A binder to this site had to cover exposed hydrophobic side chains while accommodating the carboxylates and polar groups scattered among them. Burying a nonpolar surface is generally favorable, but stripping water from a neighboring charge is costly unless a new partner replaces it. The target was a Mesonia protein annotated as the ferredoxin subunit of a nitrite reductase or a ring-hydroxylating dioxygenase.

Target sequence: MMNRYFTALVSILLLIACSSDNINQNNPYLLDVNVSFTVNTSLPQYTSLNFPSDPVYVSNYGNGGIVIINTGSGYVAWDATDPNHIRNTDCTSMSINGLTLVCSCEDNTYDLFTGNFIKGDELEYTLYNYRVTEVGEGVLKVSNN

Starting minibinder, 87 residues: NNEAELPGETPEETEYRKEKLQKYLRHLRKLFPIHRKMYKKWREKARAAAKKGKLTKRIRRHYLRARRSLRMIGQQIGIIKRELAKY

Two binder helices formed the interface. Helix 1 ran from the target's F51 and D54 past L99 to D111 and I118, while helix 2 lay against the target's F113, T114 and N116 and paired arginines with E124. All structures and binding effects described here came from computation rather than measurement. Each variant carried one binder mutation and was compared with the incumbent, the best design up to that point.

The I73T variant's predicted binding paralleled that of the starting design. On helix 2, I73 had rested against the target's F113 and T114, whereas the smaller, more polar threonine only grazed these residues and D111. The full bulk of isoleucine seemed dispensable, but with nothing gained, I73 stayed.

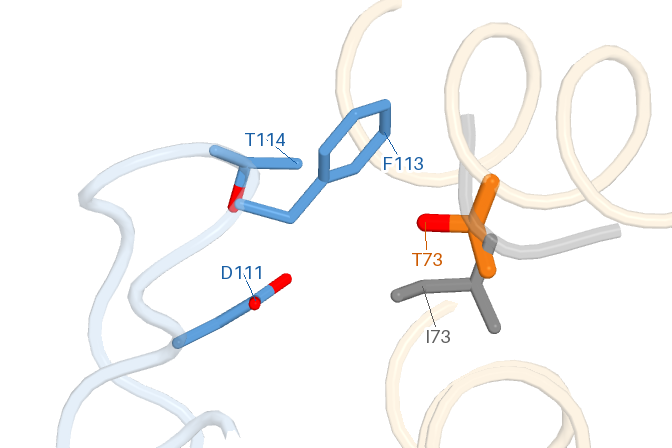
I73T is shown near target D111, F113 and T114, with the old side chain gray, the new one orange and the target's residues blue. Each close-up shows one of several predicted models, with close polar atoms joined by dashes; only those that persist from model to model count as bonds in the text.

The H35F mutant looked like an improvement in the predictions. On helix 1, histidine had hydrogen-bonded to the target's D111 and contacted I118. Phenylalanine gave up D111 and settled against N116 and I118, suggesting that a nonpolar ring suited this patch better. The binder also shifted, gaining hydrogen bonds from Y16 to target D54 and from R17 to the backbone of target N50, so the benefit may not have been purely local. H35F was carried forward.

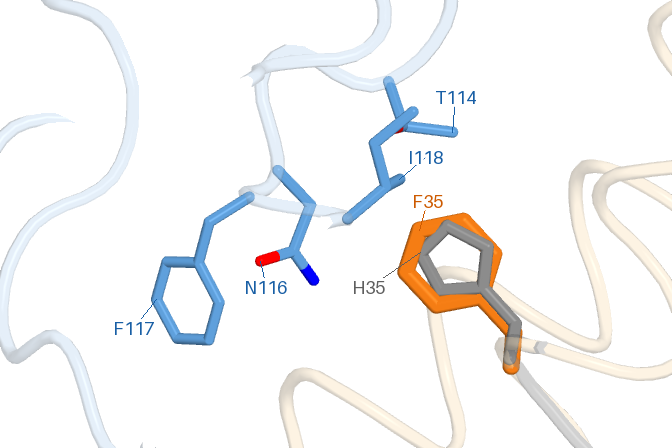
H35F is shown with target T114, N116, F117 and I118, the old binder overlaid on the new pose.

The L28Y variant's predicted affinity decreased sharply. Either side chain at this helix 1 position touched the target's F113, but with tyrosine the binder moved, E13 and Y16 left target F51, and Y16 lost its hydrogen bond to D54. The larger ring probably could not fit without displacing the helix, and L28 was retained.

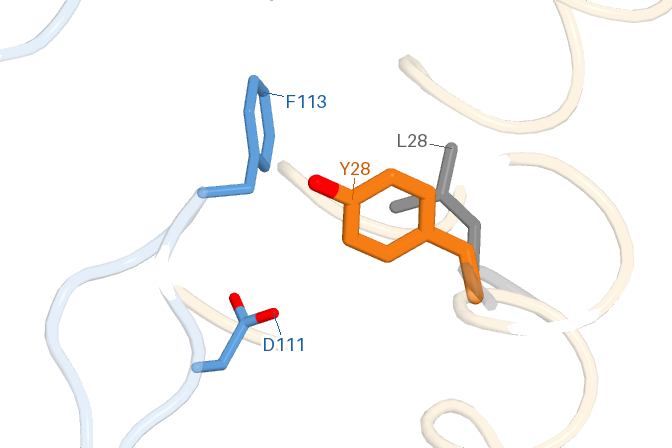
L28Y is shown beside target D111 and F113.

R65A appeared inconsequential for modelled binding. From helix 2, arginine had stretched across the target's N116, F117 and T126 and hydrogen-bonded to the E124 backbone. Alanine offered only a hydrogen bond from its own backbone to N116. New bonds from the binder's H62 and R68 to the target backbone may have compensated. The incumbent was unchanged.

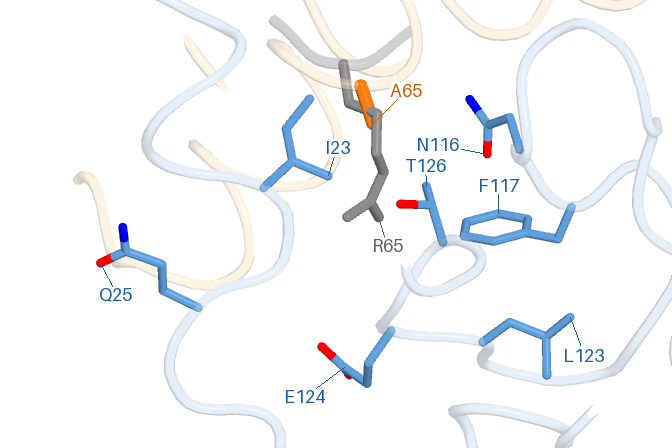
R65A is shown among target I23, Q25, N116, F117, L123, E124 and T126.

In the I73R variant, predicted recognition of the target was far poorer than in the incumbent. Arginine exchanged isoleucine's contact with target T114 for a salt bridge to D111, while the binder's E13 and R17 lost contacts with F51 and N50, respectively. The ion pair presumably did not repay the cost of fitting a long, charged side chain where isoleucine or threonine had sufficed. The mutation was dropped.

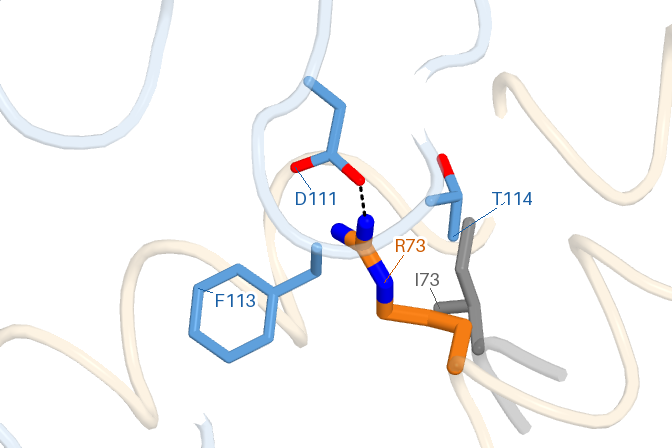
I73R is shown with target D111, F113 and T114.

When introduced into this binder, K23E greatly improved predicted binding. Lysine on helix 1 had only brushed the target's L99, and glutamate lay just as loosely near S53 and L99. Elsewhere, the binder's I73 gained contact with F113 and its K20 lost a salt bridge to D54. These contacts did not explain the gain, although glutamate may have eased repulsion within a helix rich in lysine and arginine. K23E/H35F became the incumbent.

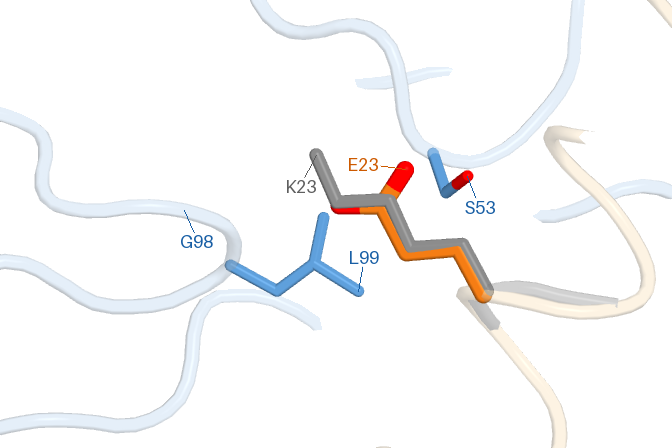
K23E is shown near target S53, G98 and L99.

The F35H variant, a reversion, underperformed the incumbent by a wide margin in computed binding. Histidine still reached the target's I118, but it lost N116 and did not recover its earlier hydrogen bond to D111. The preference for phenylalanine thus held with either lysine or glutamate at binder position 23, and F35 remained.

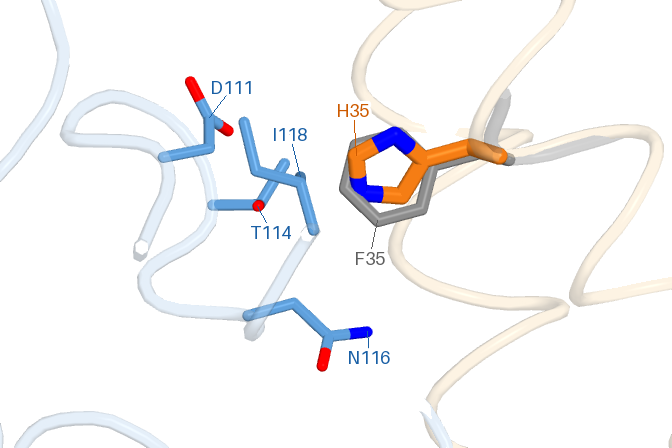
F35H is shown with target D111, T114, N116 and I118, the old binder overlaid on the new pose.

The R65L mutant looked like a wash in the predictions. Leucine preserved the contacts with target N116, F117 and T126 but could not make the hydrogen bond that arginine, in this incumbent, donated to Q25. Neither that bond nor the positive charge seemed necessary. R65L was not adopted.

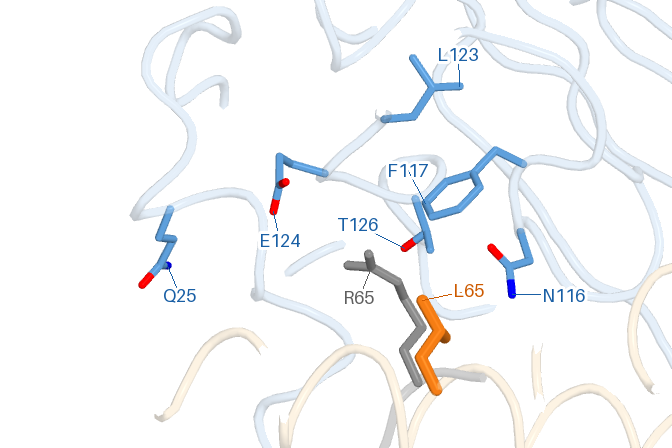
R65L is shown among target Q25, N116, F117, L123, E124 and T126.

The I80V variant's computed affinity was maintained. On helix 2, I80 had only skimmed the target's T71, and the shorter valine made no consistent contact, as might be expected at the rim of an interface. The binder's Y24 also lost its hydrogen bond to the T71 backbone without evident penalty. The incumbent stood.

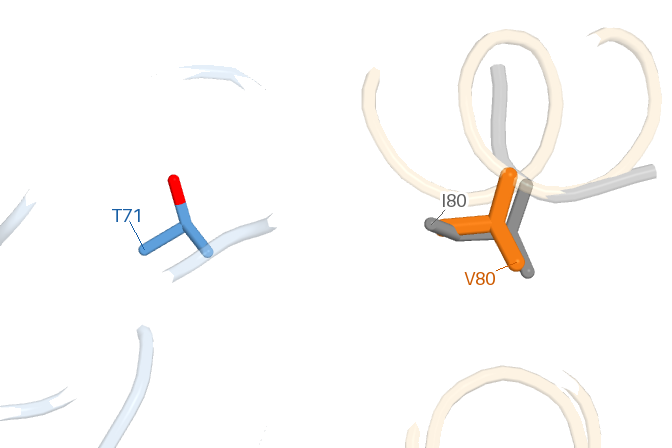
I80V is shown beside target T71.

R17V appeared strongly detrimental to predicted binding. Both residues lay against the target's F51 and P52, so the local contacts offered little explanation. Farther away, the binder lost the bond from Y24 to T71 and the contact of I73 with F113. Valine, short and β-branched, may have covered the target loop less fully or weakened helix 1. R17 was kept.

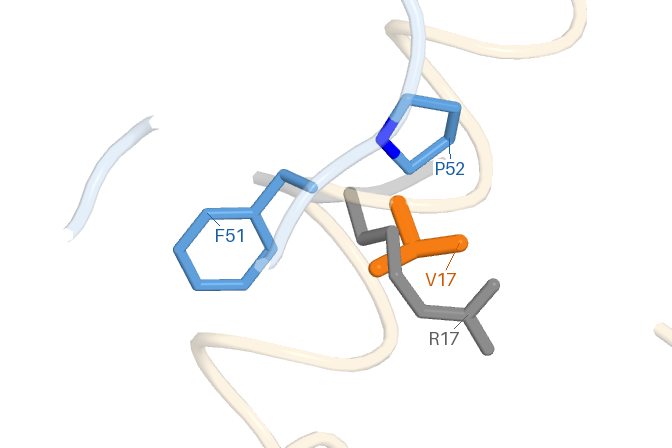
R17V is shown against target F51 and P52.

In the H27F variant, modelled recognition of the target was about equal to that of the incumbent. Histidine on helix 1 had leaned on the target's L99 and hydrogen-bonded to D111. Phenylalanine forfeited the bond but touched L99, T100 and D111, so broader packing plausibly offset the lost polar interaction. H27 stayed in place.

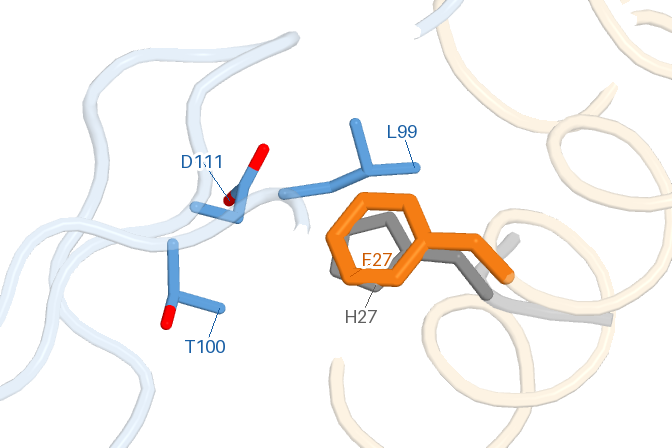
H27F is shown with target L99, T100 and D111.

Introducing H27S severely impaired predicted binding. Serine scarcely reached the target's L99 and made no bond to D111, and contacts between helix 1 and target P52, S53 and D54 were rearranged. Since phenylalanine had also lacked the D111 bond, the likelier cause was the loss of a ring large enough to cover L99. The variant was set aside.

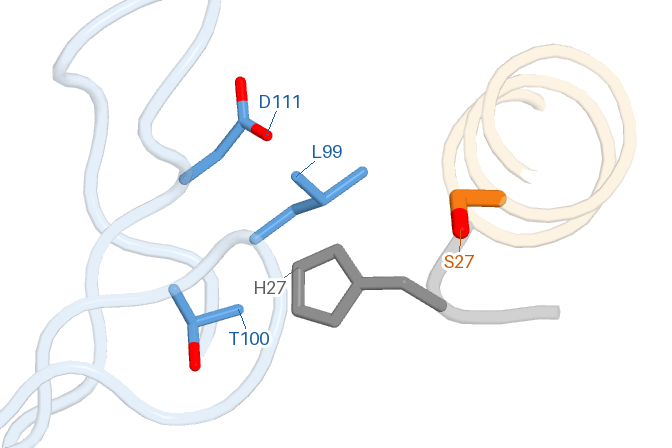
H27S is shown with target L99, T100 and D111.

The R65Q variant's expected binding matched the incumbent's. Of arginine's contacts with target Q25, N116, F117 and T126, glutamine retained only the one with T126. A side chain could evidently touch much of the target while adding little net benefit. The incumbent was retained.

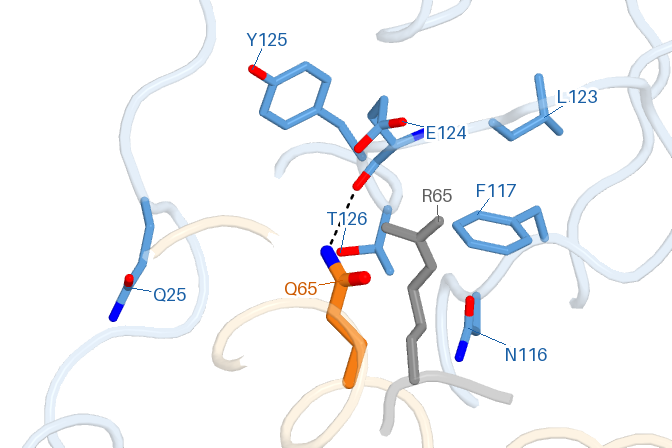
R65Q is shown among target Q25, N116, F117 and L123 through T126.

The Q76K mutant looked neither better nor worse in the predictions. Lysine kept glutamine's hydrogen bond from helix 2 to the target's T71 backbone and added one to S73. However, it no longer contacted F113, and neither did the binder's L28, M72 or I73, although H27 now did. The gains and losses may have cancelled, and Q76 remained.

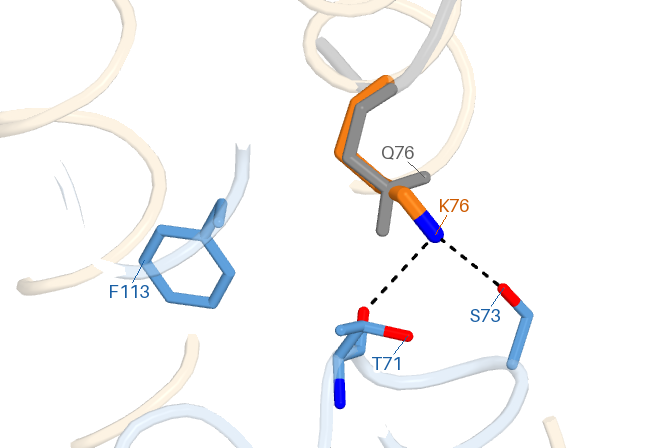
Q76K is shown near target T71, S73 and F113.

The R65M variant's predicted affinity was essentially unchanged. Methionine lost arginine's hydrogen bond to target Q25, lay along I23, F117 and T126, and bonded to N116 through its own backbone. Like alanine, leucine and glutamine, it pointed to a permissive position and was not carried forward.

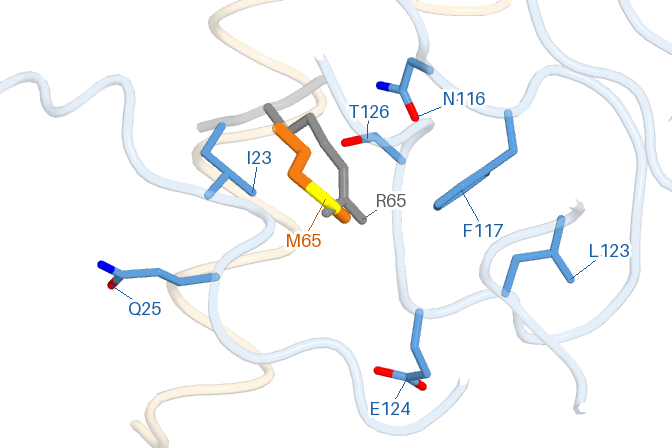
R65M is shown among target I23, Q25, N116, F117, L123, E124 and T126.

Y24F appeared beneficial to modelled binding. Tyrosine on helix 1 had sat among the target's S53, T71 and F113, hydrogen-bonded to the T71 backbone. Phenylalanine lost that bond but kept those neighbors, added L99, and bonded to S53 through its own backbone. The binder's K20 also regained its salt bridge to D54. Removing the hydroxyl probably let the ring seat better in a largely nonpolar environment, and Y24F joined the incumbent.

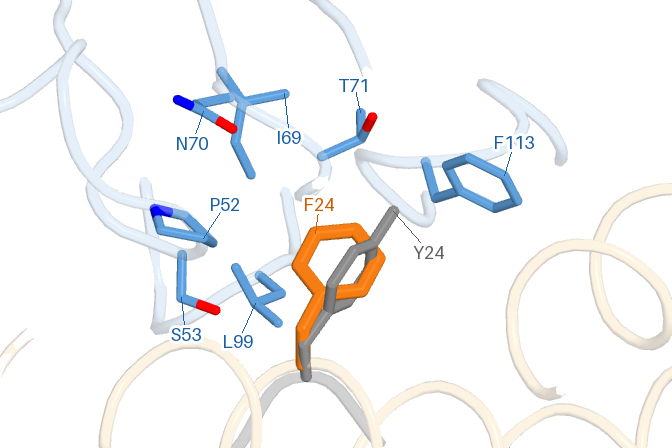
Y24F is shown among target P52, S53, I69, N70, T71, L99 and F113.

In the I80L variant, predicted recognition of the target was on a par with the incumbent's. Leucine traded a glancing approach to target T71 for contact with G72, and the binder's F24 reached I69. As with valine, reshaping this peripheral side chain seemed to matter little, and I80 was kept.

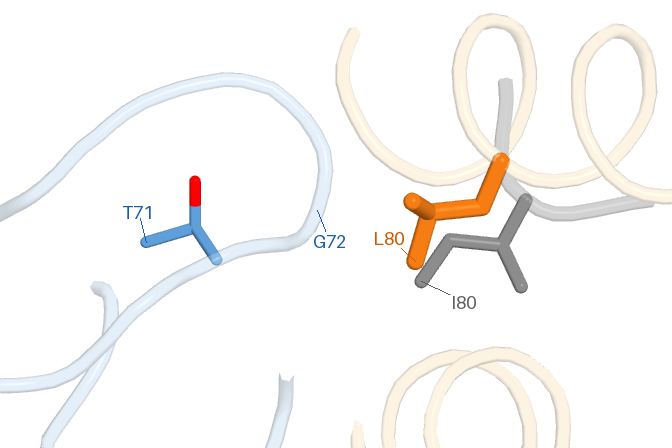
I80L is shown beside target T71 and G72.

The best design overall was K23E/Y24F/H35F, which had a confidently modelled interface and was predicted to bind far better than the starting design.

Final sequence: NNEAELPGETPEETEYRKEKLQEFLRHLRKLFPIFRKMYKKWREKARAAAKKGKLTKRIRRHYLRARRSLRMIGQQIGIIKRELAKY

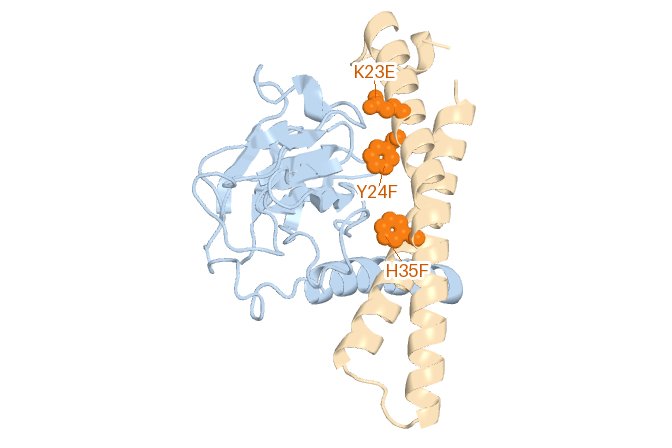
The final complex is shown with the target pale blue, the binder pale orange and the side chains that differ from the start as orange spheres.

Taken together, the predictions favored a binder that presented a row of rings along helix 1: phenylalanine at position 24 against target T71, L99 and F113, histidine or phenylalanine at 27 over L99, and phenylalanine at 35 against N116 and I118. At 24 and 35, nonpolar rings were preferred to ones capable of hydrogen bonding. The same helix did best with arginine at 17 beside target F51, leucine at 28 against F113, and glutamate at 23, the last for reasons the contacts left unclear.

Helix 2 was more accommodating in the predictions. Position 73 accepted a compact, uncharged side chain near target T114, position 76 accepted glutamine or lysine as a donor to the T71 backbone, and positions 65 and 80 tolerated every replacement tried. Salt bridges to target D54, E122 and E124 flanked the interface, although the binder residues forming them in the final design were never varied. The changes to avoid were valine at 17, a side chain as small as serine at 27, one as bulky as tyrosine at 28, histidine at 35 and arginine at 73, even though that arginine supplied a new salt bridge.